The target was the HPr domain-containing protein from Oribacterium sp. oral taxon 078.

Target sequence: MFSEKASGGTKMSTLNVMIPSAAGADDFVKKASGLPFDINLSAGSRVVDAKSILGILYLGVGKILQLTAASEELPYMKNTFSDYLV

Starting nanobody, numbered sequentially along the chain: EVQLVESGGGLVQPGGSLRLSCTTSTSLSSIDFVGWYRQAPGKQRELVASISRDGGTTYADSMKGRFTISRDNARNTVFLEMNNLTTEDTAVYYCNALIRVGPTEFWKYWGQGTQVTVSS

All structures here were modeled, and every effect on binding is a prediction, not a measurement.

The first variant was S50F+K108L+Y109V. In CDR2, Ser50 grazed the target's Val47. In CDR3, Lys108 paired its backbone with target Thr10 and packed on Met12, while Tyr109 covered Gly8 and Gly9. Predicted binding was weaker than for the starting design, which remained the baseline. No reliable pose emerged, though valine may have been too small to cover the glycines.

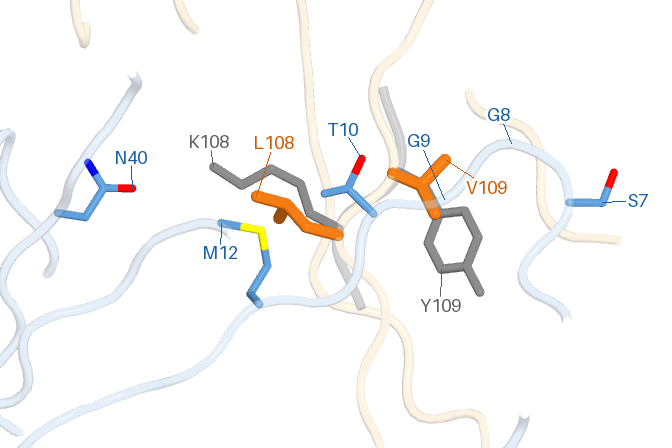
K108L+Y109V overlaid on the baseline pose near target Gly8, Gly9, Thr10 and Met12, with old side chains gray, new ones orange and target residues blue. Only one of the repeated predictions is pictured each time, with dashes for its possible hydrogen bonds; the text counts only contacts that most of the models share.

E105L+F106W altered CDR3, where Glu105 formed a salt bridge with target Lys11, and Phe106 made a backbone hydrogen bond to Met12 and packed on Met12 and Thr14. The pair was expected to hurt binding. Its placement was uncertain, but the lost charge or the larger ring could have been responsible.

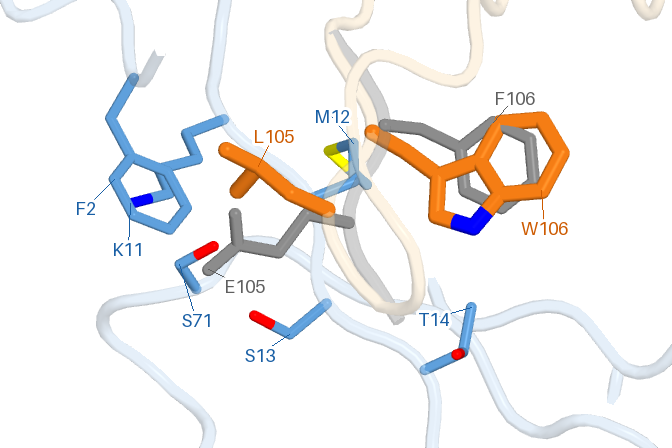
E105L+F106W overlaid on the baseline pose near target Lys11, Met12 and Thr14.

S50W+D54S+P103G replaced three residues that only brushed the target, at Val47, Ser45 and Thr14 respectively. This variant was predicted to bind more weakly. With no dependable pose, contacts could not explain why.

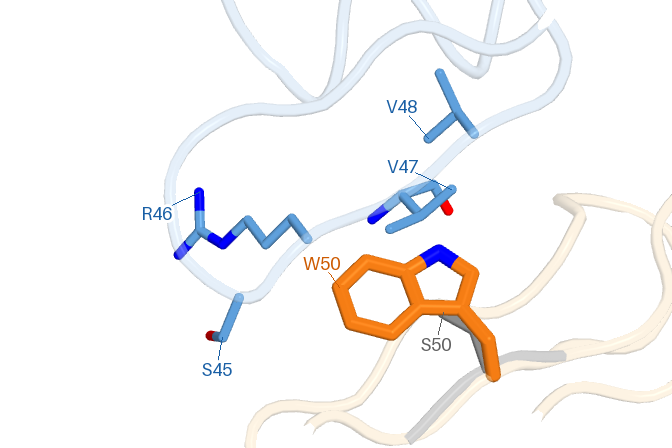
S50W overlaid on the baseline pose near target Val47 and Val48.

F33G+T58S+Y109T shrank three side chains. Phe33 in CDR1 had packed on target Ser45 and Val47, Thr58 had packed on Val47 and hydrogen-bonded to its backbone, and Tyr109 had covered Gly8 and Gly9. The combination was predicted to diminish binding. The geometry was unresolved, but removing two rings probably sacrificed useful packing.

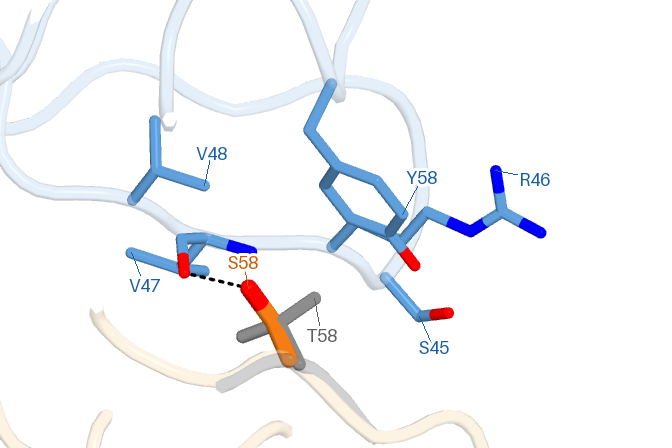
T58S near target Arg46, Val47 and Val48.

G56H+L98Y added rings where Gly56 had skimmed target Ser45 and Leu98 had skimmed Met12. Predicted binding was again weaker. The model settled on no clear arrangement, leaving the cause open.

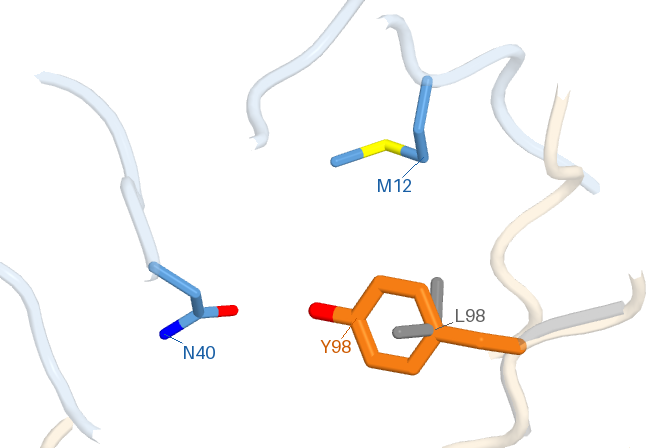
L98Y overlaid on the baseline pose near target Met12 and Asn40.

T104S+F106G+K108M changed the CDR3 residues whose backbones paired with target Thr14, Met12 and Thr10, respectively. Phe106 also packed on Met12 and Thr14, and Lys108 on Met12. The variant was predicted to bind more tightly and became the baseline.

All three backbone pairings survived in a shifted pose, although position 104 lost a second hydrogen bond to Thr14, position 106 lost its packing, and binder Phe33 left Ser45. Met108 still packed on Met12. An uncharged, flexible chain may have suited that nonpolar neighbor, and glycine may have let the strands settle together, but neither effect was isolated.

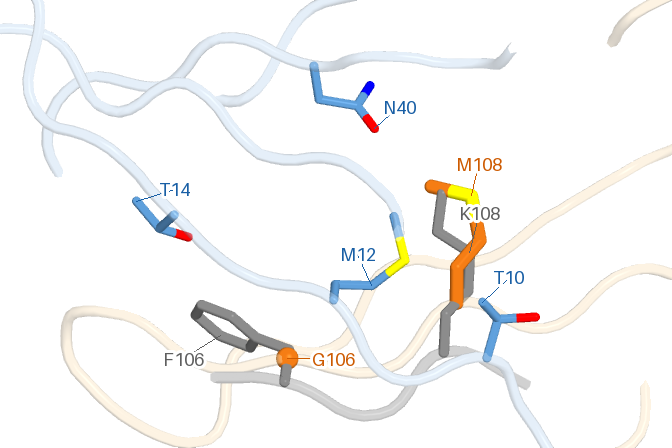
F106G+K108M near target Thr10, Met12 and Thr14.

F33I+T58I put isoleucine where Phe33 now packed on target Val47 and Thr58 on Val48. This was expected to hurt binding severely. No trustworthy pose was found. Nonpolar character alone apparently did not suffice, perhaps because the flat ring or the hydroxyl mattered.

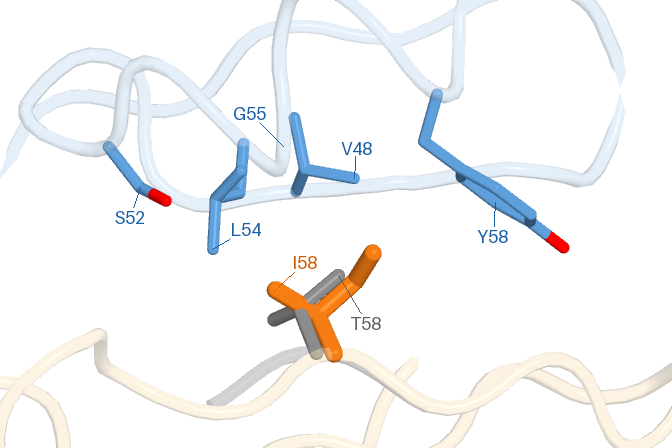
T58I near the target's Val48, Leu54 and Tyr58.

In G56E+R100Y, Gly56 had lain just within reach of target Arg46, and Arg100 in CDR3 had hydrogen-bonded to Ser42 and the Gly44 backbone. Predicted binding was stronger, so both mutations joined the baseline. Glu56 formed a salt bridge with Arg46 and packed on it and Ser45, while binder Phe33 regained Ser45. Tyr100 only grazed Thr14, Ser42 and Thr68, making the new charge pair the likelier source of the gain.

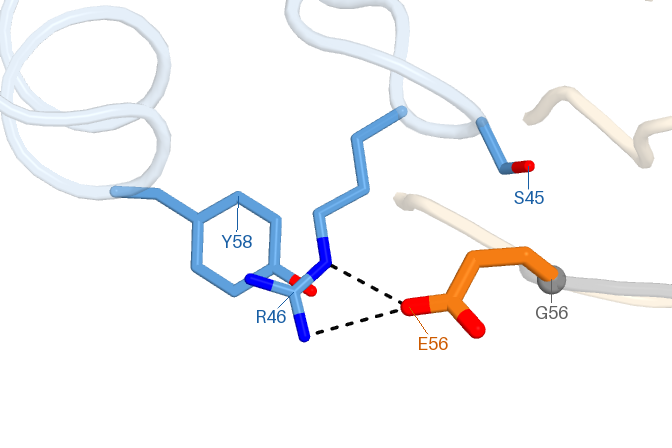
G56E near target Ser45 and Arg46, with the earlier binder overlaid on the new pose.

Next came T58P+M108I. Thr58 packed on target Arg46 and hydrogen-bonded to the Val47 backbone, while Met108 paired with Thr10 and packed on Met12. The variant was predicted to bind far more weakly. Ile108 kept those contacts, and Pro58 packed on the target's Arg46 and Tyr58, but the bond to Val47 vanished. Proline has neither a hydroxyl nor a backbone NH to donate, which may explain the cost, although branching at 108 could have contributed.

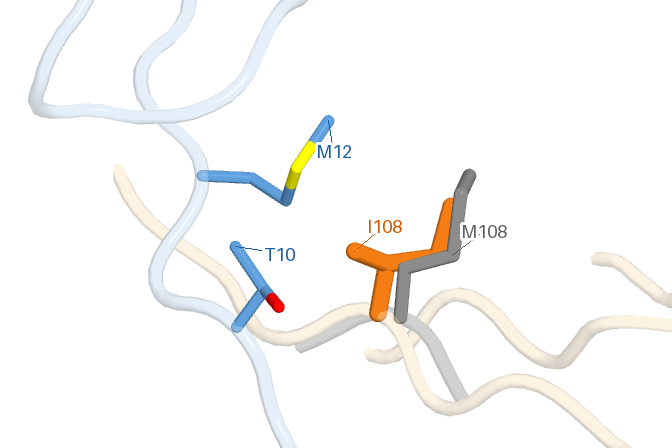
M108I near target Thr10 and Met12.

S52G+W107Y changed Ser52, which packed on target Ser45, and Trp107, which spread across Glu4, Ala6, Gly9, Thr10 and Lys11. These mutations were predicted to diminish binding. Gly52 kept only a faint contact, and Tyr107 packed on Lys11 alone. A new hydrogen bond from binder Ser50 to the Val47 backbone apparently could not offset the lost surface.

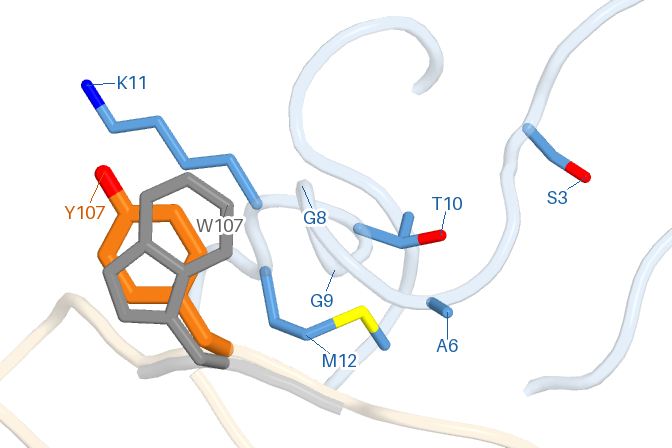
W107Y near target Ala6, Gly9, Thr10 and Lys11.

L98F+Y109L involved Leu98, by now packed on target Met12, and Tyr109, lying over Gly8 and Gly9. Binding was predicted to be weaker. Phe98 kept Met12 and added Thr68, whereas Leu109 reached only Gly9. Glycines leave the backbone exposed, so a flat ring probably covered them better than leucine did.

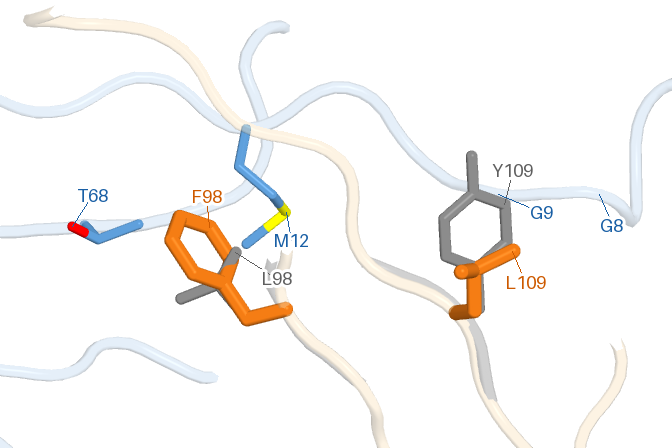
L98F+Y109L near target Gly8, Gly9, Met12 and Thr68.

S52N+E105D+W107N replaced Ser52 against target Ser45, Glu105 in slight contact with Lys11 and Met12, and Trp107 across the stretch from Glu4 to Lys11. The set was expected to hurt binding greatly. The complex could not be modeled with confidence, but trading the broad indole for a small polar amide was a plausible cause.

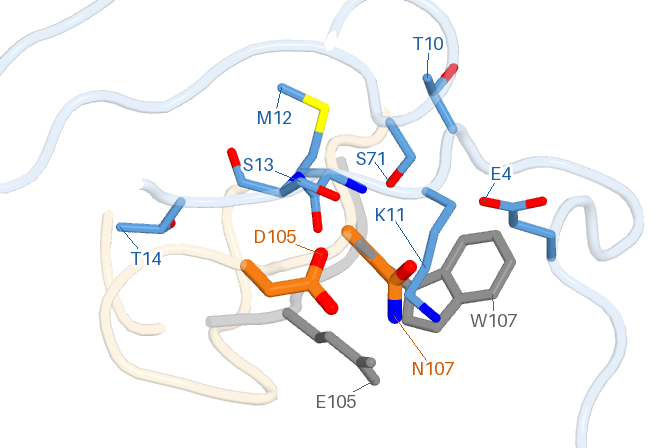
E105D+W107N overlaid on the baseline pose near target Glu4, Thr10, Lys11 and Met12.

S50Y+G102T changed Ser50, at the edge of target Val47, and Gly102, which had no lasting target contact. The pair was predicted to boost binding and was carried forward. Tyr50 packed on Val47, while Thr102 still made no steady contact. Binder Tyr100 gained packing on Met12, and Met108 on Thr10 and Ala70, though framework Tyr37 lost its hydrogen bond to Asn40.

Covering the valine with a ring probably helped. Phenylalanine and tryptophan at 50 had appeared in variants with weaker predicted binding, but with other mutations and on another baseline, so they were not clean comparisons.

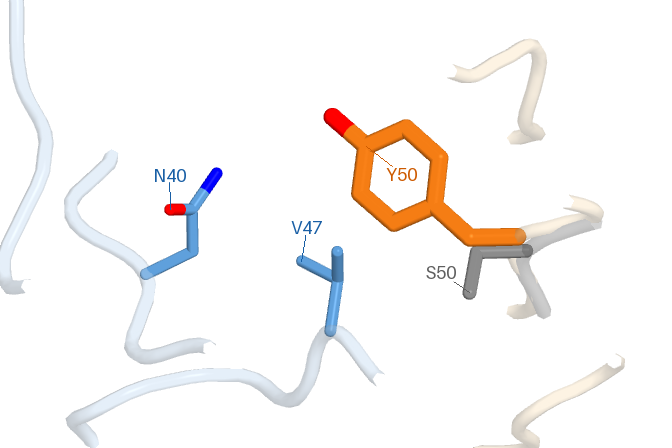
S50Y near target Asn40 and Val47.

In F33S+E105Q, Phe33 had packed on target Ser45 and Val47, while Glu105 had only brushed Lys11, Met12 and Ser13. Predicted binding was much weaker. Ser33 scarcely reached Val47 and Gln105 grazed only Met12, although binder Tyr37 recovered its bond to Asn40. Losing the ring seemed the main cost, consistent with the earlier glycine and isoleucine variants, though the lost charge may also have mattered.

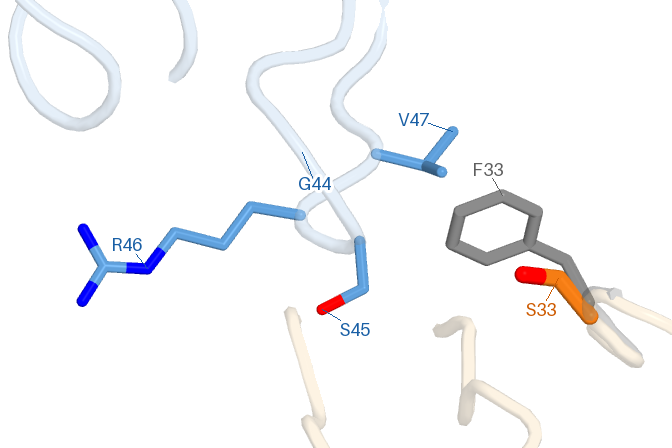
F33S near target Ser45 and Val47.

Y50E+D54R+P103G altered Tyr50, packed on target Val47, along with Asp54 and Pro103, which lightly touched Ser45 and Thr14. This variant was predicted to bind much more weakly. Its pose remained uncertain, but a carboxylate would be a poor partner for valine, and Arg54 might have been repelled by the target's Arg46.

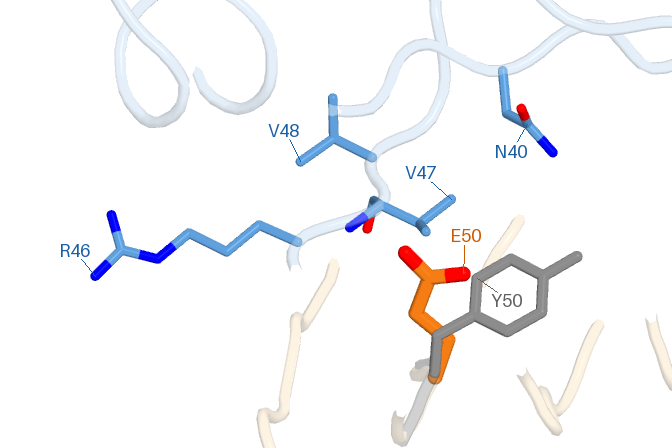
Y50E overlaid on the baseline pose near target Arg46, Val47 and Val48.

E56W+G106L replaced Glu56, which packed on target Ser45 and formed the salt bridge with Arg46, and Gly106, backbone-paired with Met12. The mutations were predicted to diminish binding sharply. Trp56 kept Ser45 but lost the salt bridge. Leu106 kept the pairing and packed on Met12, while binder Leu98 and Tyr100 lost their packing there, suggesting that it had displaced them. Framework Leu47 also lost a backbone hydrogen bond to Asp49. New contacts from binder Tyr37 to Asn40 and from Thr58 to Val47 and Val48 did not appear to compensate.

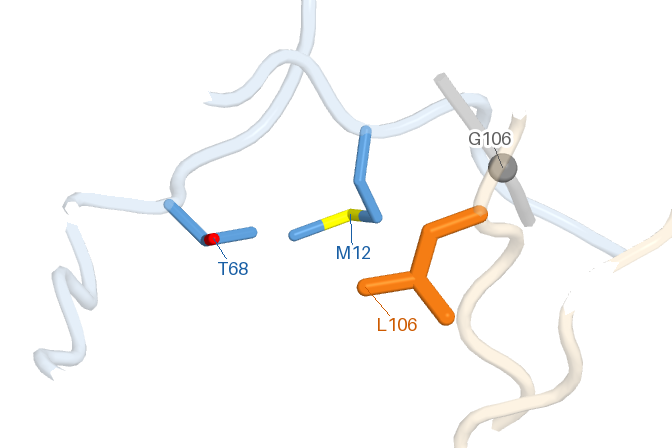
G106L near target Met12 and Thr68.

L98F+G106Q enlarged two residues at target Met12, where Leu98 packed and Gly106 paired through its backbone. Predicted binding was far weaker. No convincing pose resulted, though crowding around Met12 would fit the earlier variants that enlarged either position.

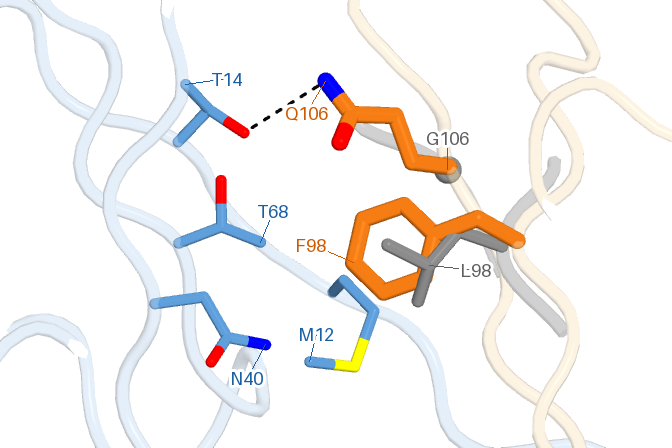
L98F+G106Q near target Met12, Thr14 and Thr68.

The best design carried G56E+R100Y, S50Y+G102T and T104S+F106G+K108M. It was predicted to bind far more tightly than the starting nanobody, with moderate confidence in the modeled interface.

Its sequence was: EVQLVESGGGLVQPGGSLRLSCTTSTSLSSIDFVGWYRQAPGKQRELVAYISRDGETTYADSMKGRFTISRDNARNTVFLEMNNLTTEDTAVYYCNALIYVTPSEGWMYWGQGTQVTVSS

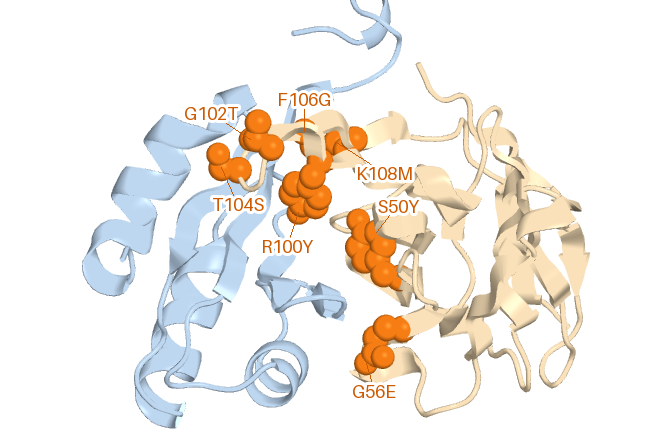
The whole complex, with the target pale blue, the binder pale orange and side chains that differ from the start as orange spheres.

Overall, the predictions favored a binder that gripped two patches, although mutations always came in groups and individual preferences remained inferences. At the first patch, CDR3 positions 104, 106 and 108 paired their backbones with target Thr14, Met12 and Thr10. Glycine at 106 appeared to leave room for Leu98, Tyr100 and Met108 to pack around Met12, while the broad rings of Trp107 and Tyr109 covered the target from Gly8 to Lys11.

At the second patch, the predictions favored binder Phe33 and Tyr50 against target Val47, an acid at 56 facing Arg46, and threonine at 58 bonding to the Val47 backbone. Unmutated framework residues added support, including Arg45 in a salt bridge with target Asp38 and Leu47 against Val48 and Asp49. The predictions argued against shrinking the rings at binder positions 33, 107 and 109, adding bulk at 98 or 106, placing a charge at 50, and giving up the salt bridge at 56 or the hydrogen bond at 58.